# Tuning an antibody Fv against a ROS/MUCR regulator

The starting design was an antibody Fv seated against the helices of a ROS/MUCR transcriptional regulator protein from Paracoccaceae. All structures and effects described here were computed, not measured.

Target sequence: MTKQDLIEAIEQFSRRSGIAPATVTGRAVANSRLYQRMKAGGSCTMDVAARVMAFIAANSPPATSANNTEHPHENAS

Starting design: VH: EVQLVQSGAEVKKPGESLKISCKGSGYTLTVQFIGWVRQMPGKGLEWMGIILVSESFTRYSPSFQGQVTISADKSISTAYLQWSSLKASDTAMYYCARLGFSGTSFSFEIWGQGTMVTVSS VL: DIQMTQSPSTLSASVGDRVTITCRASQSISSYLAWYQQRPGKAPKLLIYKASNLQSGVPSRFSGSGSGTEFTLTISSLQPDDFATYYCQHTYFLGLLFTFGQGTKVEIK

Predicted complex (target, then binder):
């Protein structure tokens, strides 16, 4: 997993949940500055990255949407 | 190097319980997602669920919710798949796999060798 | 739920042939798709992740393409070791859905 993979995961989760990226990393690893630092060229450890991904997984709603238009943003990737 | 080693083949009768294991090596210092996959004889692959080993977070495929229990023991880097009461239709090969990441795309990157479970009356 | 449908179910080909396998998703899945190879009696092996990225150690004759609802796996020049069954899989983590296609068996003539 790369830094860019983690940044993308945080951003996509933030858009779906409405939770700001700083709040995501603040709750996941007690570091509300992590997202902005990574955007500015900083890095994080594999352990930190895994903990952020664990937080995202635990707080992702099940894919039960009946509205197929929810996925058009993902097609642009 | 990460490896997944599964417990040995099982021959069981309907109604018996069973717990099979998937032990990882080479990744004990990081949080890992392990997925379980069923393959019935002559059939395709079916994902059963995933577990985040260190956090006890589990997510089941809708087809398997309530049918099996996925669990883990972080201290020995081991994930488990268990049945409280086996059925003949549980006869299958069971694989575990470690999930790899690419952004929000998760793929089953490293696979165990499989555990054959045979349930016959 | 998202259904993954592969075609063909079985194909026969000779060594050196170009082989194309199709996977269709019942809804758009962007590029959240992986391809696996399973040789007889063996565990599956990841070939392609995120629709078009070749997994480390996989020969360059394998390639993936597509996005949205239609995806292809191509073997540019079939080799004897490519006799296997191939599976596509939906891989969107935030949806927590990891559905496999039903498989495509490639038989060497």
């Amino acid at each position: 997993m790369t830094k860019q993979d983690l940044i993308e995961a945080i951003e996509q989760f933030s858009r779906r949940s409405g939770i700001a990226p700083a709040t995501v990393t603040g709750r996941a690893v007690a570091n509300s500055r992590l997202y902005q630092r990574m955007k500015a060229g900083g890095s994080c450890t594999m352990d930190v990255a895994a903990r952020v991904m664990a937080f995202i997984a635990a707080n992702s709603p099940p894919a039960t949407s009946a509205n197929n238009t929810e996925h058009p943003h993902e097609n642009a990737s | 190097e990460v490896q997944l080693v599964q417990s040995g083949a099982e021959v069981k009768k309907p109604g018996e319980s069973l717990k099979i294991s998937c032990k990882g090596s080479g990744y004990t210092l990081t949080v890992q997602f392990i997925g379980w996959v069923r393959q019935m004889p002559g059939k395709g692959l079916e994902w059963m669920g995933i577990i985040l080993v260190s956090e006890s977070f589990t997510r089941y495929s809708p087809s398997f919710q309530g049918q099996v229990t996925i669990s883990a023991d972080k201290s020995i880097s081991t994930a488990y798949l268990q049945w409280s009461s086996l059925k003949a239709s549980d006869t299958a090969m069971y694989y575990c796999a470690r999930l790899g990441f690419s952004g929000t795309s998760f793929s089953f990157e490293i696979w165990g060798q499989g555990t054959m479970v045979t349930v016959s009356s | 739920d998202i259904q993954m449908t592969q075609s063909p179910s079985t194909l026969s080909a000779s060594v050196g042939d170009r082989v194309t396998i199709t996977c269709r998703a019942s809804q758009s899945i962007s590029s959240y798709l992986a391809w696996y190879q399973q040789r007889p009696g063996k565990a599956p092996k990841l070939l392609i992740y995120k629709a078009s990225n070749l997994q480390s150690g996989v020969p360059s004759r394998f390639s993936g393409s597509g996005s949205g609802t239609e995806f292809t796996l191509t073997i540019s020049s079939l080799q004897p070791d490519d006799f296997a069954t191939y599976y596509c899989q939906h891989t969107y983590f935030l949806g927590l859905l990891f559905t496999f296609g039903q498989g495509t068996k490639v038989e060497i003539k």

Numbering runs sequentially along each chain rather than following an antibody scheme. Binder residues carry a VH or VL label, and unlabelled residues belong to the target.

The Fv covered two stretches of the target. On the first, CDR-H3 hydrogen-bonded to Asp5 and Gln12, VL Lys50 formed a salt bridge with Glu8, and VL Leu94 lay against Gln12, Phe13 and Arg16. On the second, CDR-H1 and CDR-H2 covered Ala50, Ala54, Ala57 and Ala58, while VH Phe106 and VL Phe93 met Met53.

Each step mutated the working design, meaning the best so far, and was compared with it.

## Step 1

VH T28S/F57V/T104V with VL S30V strengthened predicted binding and became the working design. In CDR-H3, VH Val104 gave up the threonine's hydrogen bond to Gln12 but packed against Glu8, Ala9 and Gln12. In CDR-H2, VH Val57 sat on Ala54 and Ala58, and the other two positions made no lasting contact.

The pose shifted, letting VH Arg59 bond to the Ala57 backbone while VL Tyr92 lost its bond to Arg16. Compact nonpolar groups may suit these alanine-rich surfaces, but no one mutation can take the credit.

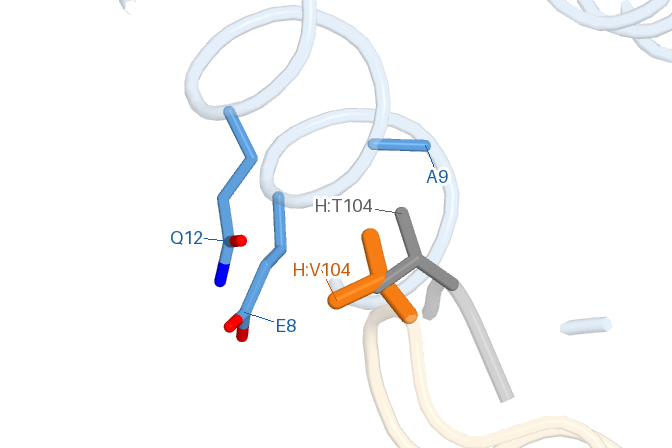
VH T104V beside Glu8, Ala9 and Gln12, with the old side chain in gray, the new one in orange and target residues in blue. Dashes in these pictures mark polar contacts in a single prediction; the description keeps to bonds found in a majority of the models.

## Step 2

Predicted binding was weaker with VH L29F/V31Y/S102A and VL F93L, so the set was dropped. In CDR-H1, VH Tyr31 reached Met46, Asp47 and Ala50, where valine had touched Met1, Ala49 and Ala50. VH positions 29 and 102 had little contact before or after. In CDR-L3, VL Leu93 only grazed Met53, whereas phenylalanine had covered Met53 and Ala57. That lost nonpolar packing is a plausible cause.

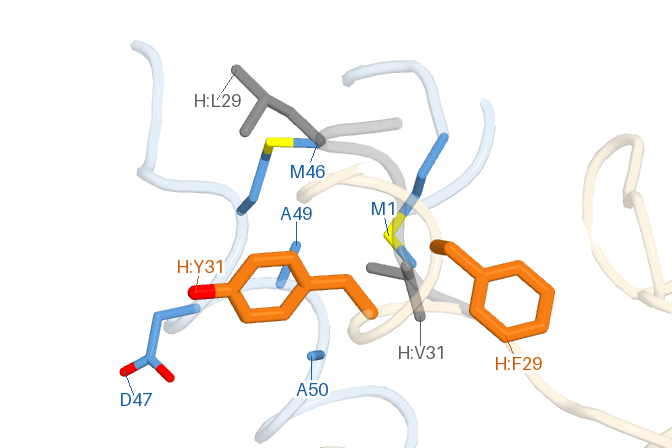
VH V31Y and L29F near Met1, Met46, Asp47 and Ala50.

## Step 3

Pairing VH V31Y with VL L97E gave stronger predicted binding, and both were kept. VH Tyr31 again spread across Met46, Asp47 and Ala50, a span that favors a long, flat side chain. VL Glu97 let go of Ala63 and found no regular partner. The tyrosine is the more obvious contributor, although the glutamate's share is unknown.

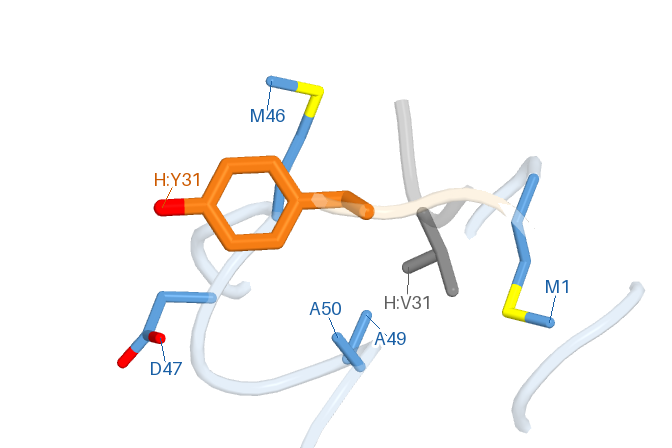
VH V31Y with Met1, Met46, Asp47, Ala49 and Ala50.

## Step 4

VH Y31N on its own weakened predicted binding and was discarded. Asparagine still touched Asp47 and Ala50 but no longer reached Met46, and VH Glu55 came away from Ala54. This single mutation suggests that the ring's reach and nonpolar surface mattered.

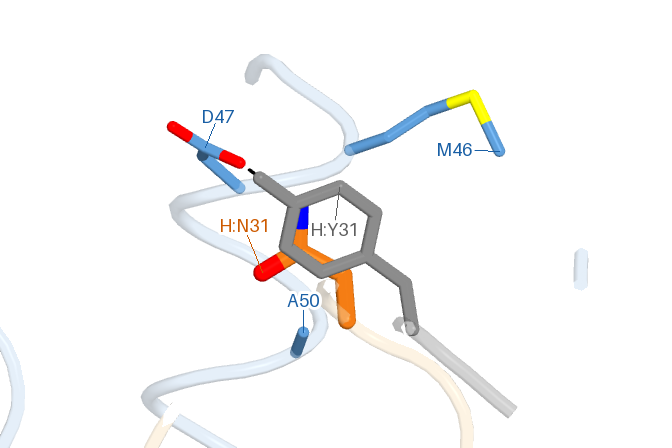
VH Y31N next to Met46, Asp47 and Ala50.

## Step 5

With VH Y31N/F106Y, predicted binding was much weaker, and neither mutation stayed. VH Asn31 hydrogen-bonded to Asp47 but again missed Met46. In CDR-H3, VH Tyr106 lacked the phenylalanine's contact with Met53. Since the drop exceeded that from VH Y31N alone, the added hydroxyl was probably a poor fit in these nonpolar surroundings.

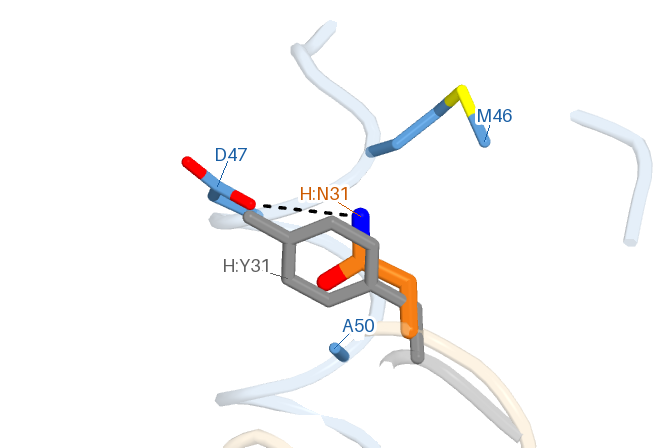
VH Y31N facing Met46, Asp47 and Ala50.

## Step 6

The single mutation VH L52S made predicted binding stronger and joined the working design. Leucine had rested on Ala50 and Ala54, while serine merely brushed Ala54. Meanwhile, VH Phe101 gained contact with Met53. Trimming CDR-H2 may have given that ring room to settle, so a side chain that touches the target is not necessarily helping.

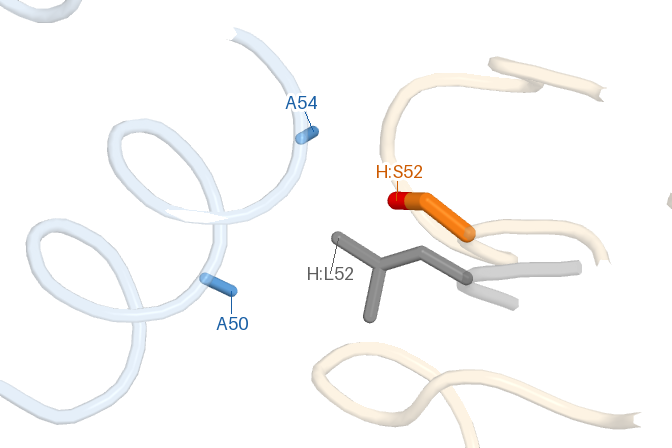
VH L52S beside Ala50 and Ala54.

## Step 7

VH S28T/Y31V/S52L/E55R left predicted binding far weaker and was rejected. VH Glu55 had packed on Arg51 and Ala54, close to the like-charged Asp47. Arginine formed a salt bridge with Asp47 but brought its positive charge near Arg51, exchanging one repulsion for another.

The other three mutations restored starting residues. The pose moved, VH Val31 lost Met46 and Asp47, and VH Phe101 left Met53. Undoing earlier gains probably explains at least part of the fall.

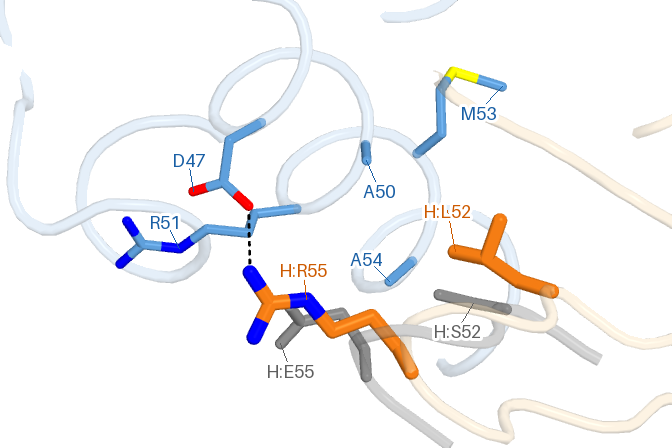
VH E55R and S52L among Asp47, Ala50, Arg51, Met53 and Ala54.

## Step 8

Predicted binding fell sharply with VH S52R/E55L/R59T/G103A, so the working design stood. No reliable pose emerged, leaving only the old contacts to reason from. Arginine at VH position 52 may have crowded the space beside Ala54, and threonine is probably too short to replace the bonds from VH Arg59 to the Ala57 and Ser60 backbone.

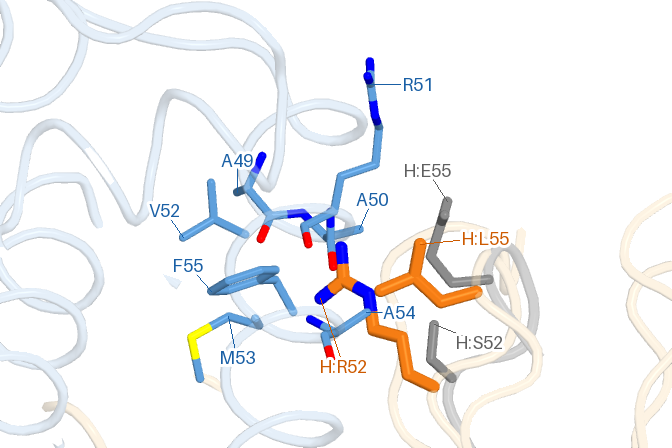
VH E55L and S52R laid onto the earlier design's pose, near Ala50, Arg51, Met53 and Ala54.

## Step 9

Combining VH E55N/V57F with VL L94F/F98Y produced much weaker predicted binding, and the set was abandoned. In a shifted pose, VL Phe94 lay against Ala9, Met53, Ile56 and Ala57, away from the leucine's partners Gln12, Phe13 and Arg16. VH Asn55 lost Arg51, and VH Arg59 lost its bond to Ser60. VH Phe57 kept the valine's contacts, and VL Tyr98 made none. The bulkier ring in CDR-L3 may have displaced the loop.

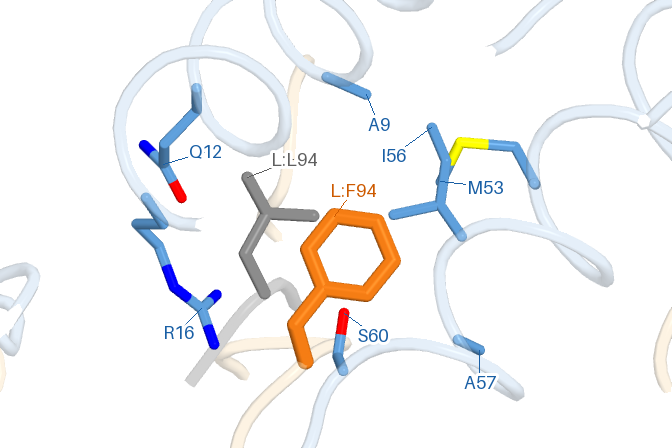
VL L94F with Ala9, Gln12, Arg16, Met53, Ile56 and Ala57.

## Step 10

VH Y31N/S102T/V104T plus VL E97L greatly weakened predicted binding and went no further. The pose changed, and hydrogen bonds appeared from VH Asn31 to Asp47, the VH Thr102 backbone to Thr2, and VH Ser105 to Asp5. However, VH Asn31 lost Met46 and Ala50, and VH Thr104 left Ala9 and Gln12. The new polar contacts apparently could not repay the lost packing.

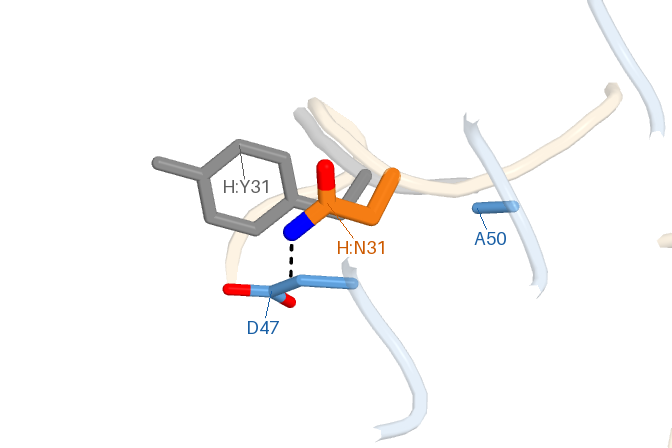
VH Y31N near Asp47 and Ala50, with the old binder laid onto the new pose.

## Step 11

Predicted binding was essentially unchanged by VH V53I, and valine was retained. Neither side chain at this CDR-H2 position engaged the target, which likely explains why an extra carbon mattered so little.

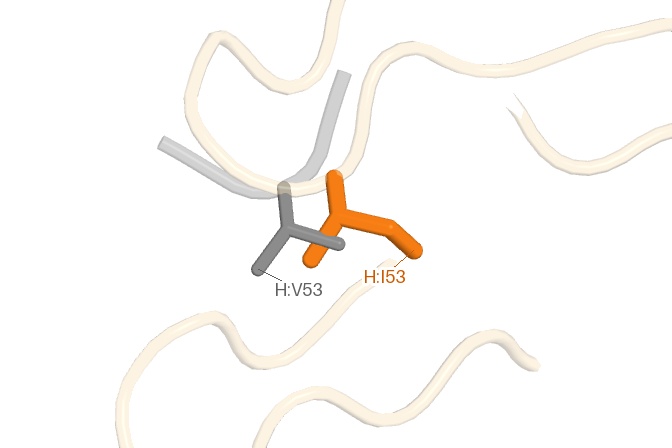
VH V53I, with no target residue close enough to be drawn.

## Step 12

For VH Y31F/S52G/G103T with VL E97L, predicted binding was far weaker, and nothing was carried forward. VH Phe31 kept the tyrosine's partners, VH Thr103 kept the backbone bond to Asp5, and VL Leu97 packed on Ala63. VH Gly52 gave up only a faint touch on Ala54. These contacts do not explain the loss, though adding one glycine and removing another could have altered the loops' preferred shapes.

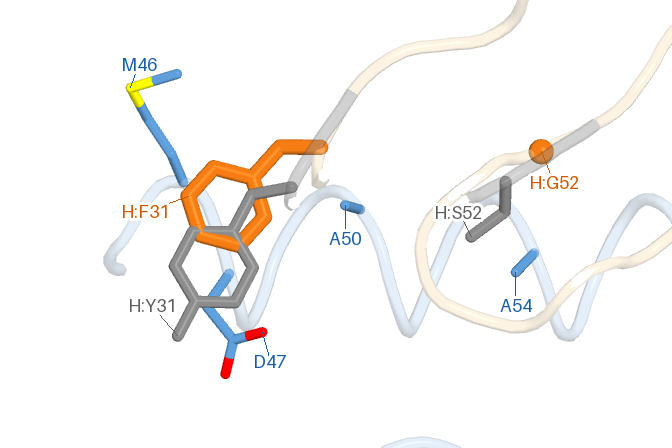
VH Y31F and S52G with Met46, Asp47, Ala50 and Ala54.

## Step 13

VH Y31N/R59Y/S102K/V104N lowered predicted binding and was set aside. VH Tyr59 packed on Ala57 and Ala58, swapping the arginine's bonds to Ala57 and Ser60 for one to the Ala58 backbone. VH Asn104 bonded to the Ala9 backbone, while VH Lys102 stayed at the fringe of Asp5. VH Asn31 lost Ala50, and VL Tyr32 lost its bond to Gln12. Because VH Y31N was already unfavorable alone, the other three are hard to judge.

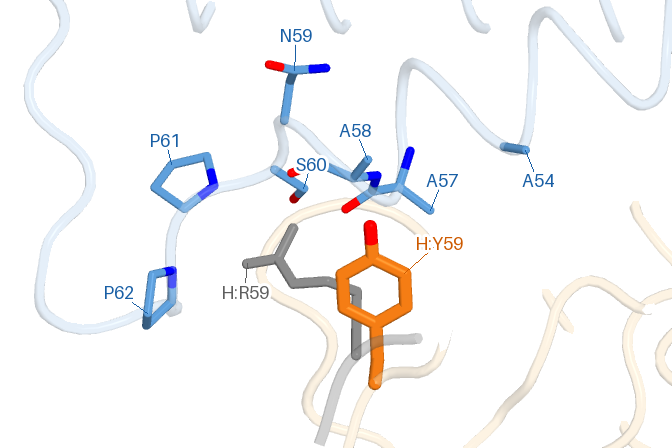
VH R59Y alongside Ala57, Ala58 and Ser60.

## Step 14

A large drop in predicted binding followed VH F33M/F101P, so both phenylalanines stayed. In CDR-H1, VH Phe33 had covered Met53, Ala54 and Ala57, but methionine scarcely reached Ala57. VH Pro101 only skimmed Met1 and Asp5, where the ring had bridged Met1 and Met53. Removing two aromatic contacts from Met53 probably hollowed out the interface, even though VH Phe106 moved onto it.

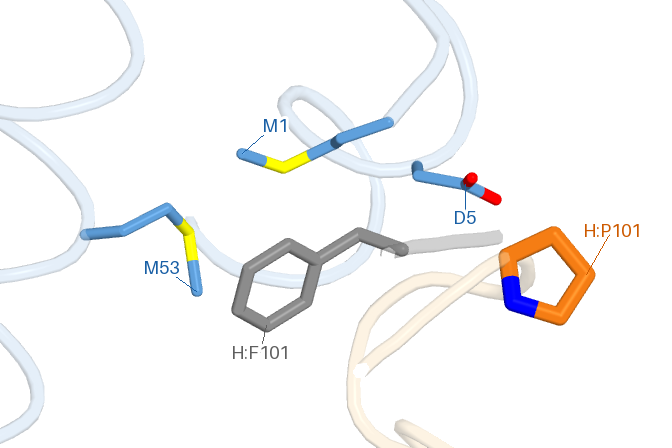
VH F101P with Met1, Asp5 and Met53.

## Step 15

VH S102Y/V104D together with VL Y92V/L94D made predicted binding much weaker and was not adopted. The complex could not be placed with confidence. VH Val104 and VL Leu94 had covered Ala9, Gln12, Phe13 and Arg16 between them, while the other two positions had been peripheral. Burying two carboxylates there, close to Glu8, would likely be costly.

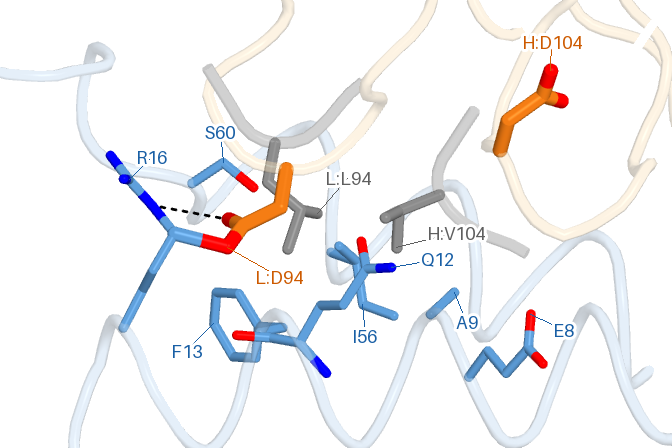
VL L94D and VH V104D near Glu8, Ala9, Gln12, Phe13 and Arg16.

## Step 16

Predicted binding grew stronger with VH F106I and VL V30S/Y92F/L96I, which became the working design. VL Phe92 packed against Arg16, which the tyrosine had only grazed, and VL Phe93 extended to Ile56. VL Ile96 kept the leucine's contact with Ser60, while VH position 106 and VL position 30 stayed off the target. Closer CDR-L3 packing is a reasonable explanation, although the four mutations were not separated.

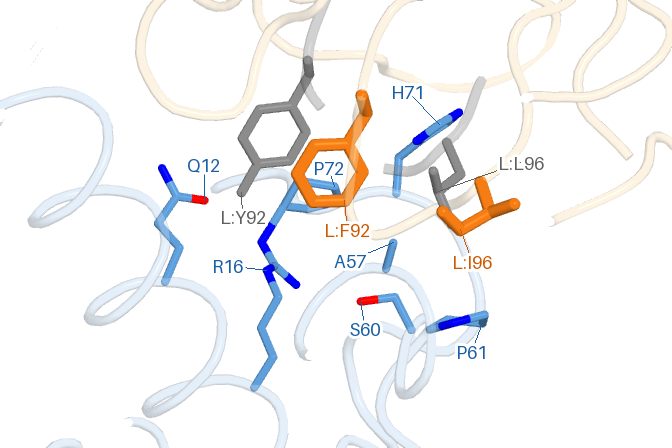
VL L96I and Y92F with Gln12, Arg16, Ala57 and Ser60.

## Step 17

VH F33N alone left predicted binding far weaker and was rejected. No dependable pose remained. The phenylalanine had lain across Met53 and Ala57, and a short polar amide presumably could not cover that nonpolar patch.

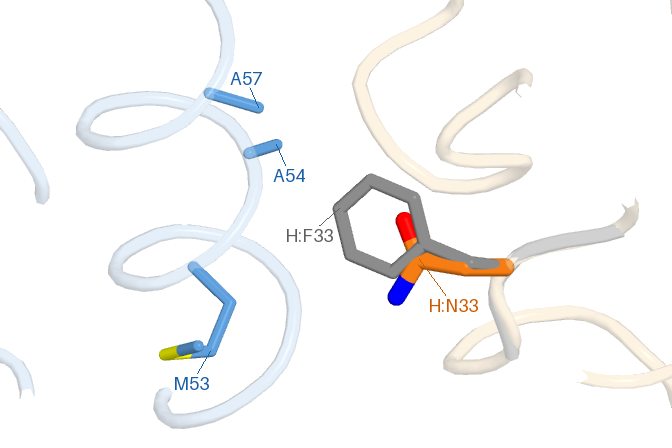
VH F33N laid onto the earlier design's pose, beside Met53, Ala54 and Ala57.

## Step 18

With VH F33D/R59T/S102P and VL E97D, predicted binding was again much weaker, and the working design held. The pose was too uncertain to read. Replacing the ring on Met53 and Ala57 with a charge may have been enough, though the set also removed the arginine that bonded to Ala57 and Ser60.

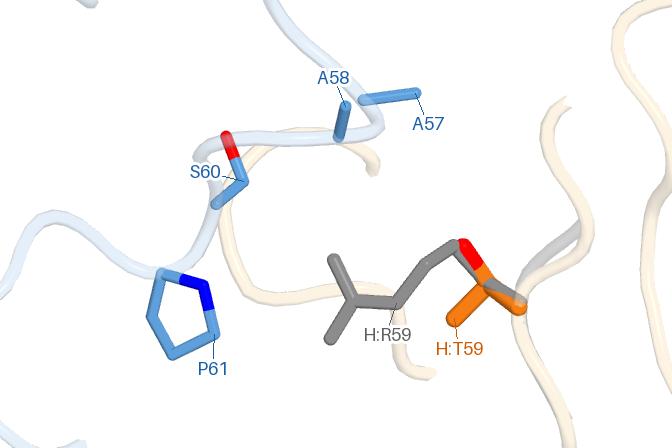
VH R59T laid onto the earlier design's pose, near Ala57, Ala58 and Ser60.

## The final design

The best design came from step 16, with a confidently modelled interface and far stronger predicted binding than the start. It carried VH T28S/V31Y/L52S/F57V/T104V/F106I and VL Y92F/L96I/L97E.

Final design: VH: EVQLVQSGAEVKKPGESLKISCKGSGYSLTYQFIGWVRQMPGKGLEWMGIISVSESVTRYSPSFQGQVTISADKSISTAYLQWSSLKASDTAMYYCARLGFSGVSISFEIWGQGTMVTVSS VL: DIQMTQSPSTLSASVGDRVTITCRASQSISSYLAWYQQRPGKAPKLLIYKASNLQSGVPSRFSGSGSGTEFTLTISSLQPDDFATYYCQHTFFLGIEFTFGQGTKVEIK

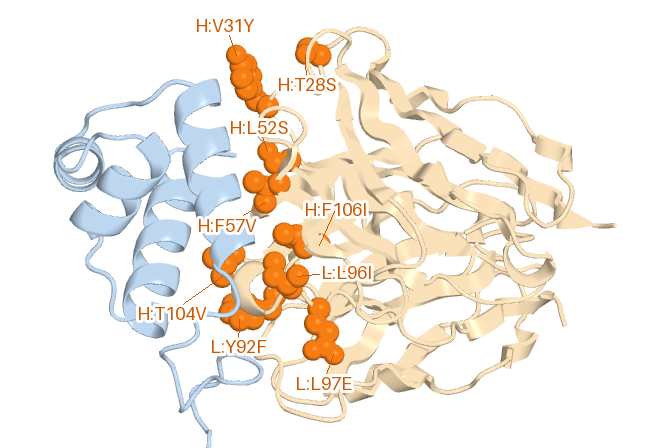
The whole final complex, with the target in pale blue, the binder in pale orange and side chains that differ from the start as orange spheres.

## What this target wants

The predictions favor aromatic cover over Met53 and its neighbors Ile56 and Ala57, supplied by VH Phe33, VH Phe101 and VL Phe93. They also favor VH Tyr31 spanning Met46 to Ala50, and a small serine at VH position 52. Single mutations support the choices at VH positions 31, 33 and 52, while the rest of this picture rests on contacts and grouped changes.

Around that core, the preferred design placed compact nonpolar side chains against the helices: VH Val57 on Ala54 and Ala58, VH Val104 on Ala9 and Gln12, and VL Leu94 on Gln12 and Phe13. VL Phe92 covered Arg16. Hydrogen bonds ran from VH Arg59 to the Ala57 and Ser60 backbone, from the VH Gly103 backbone to Asp5, and from VL Tyr32 to Gln12.

The predictions argue against short polar replacements for the CDR-H1 rings, extra bulk at VH position 52, and probably acidic groups at VH position 104 or VL position 94. Where a new hydrogen bond or salt bridge came at the cost of nonpolar packing, they generally favored the packing.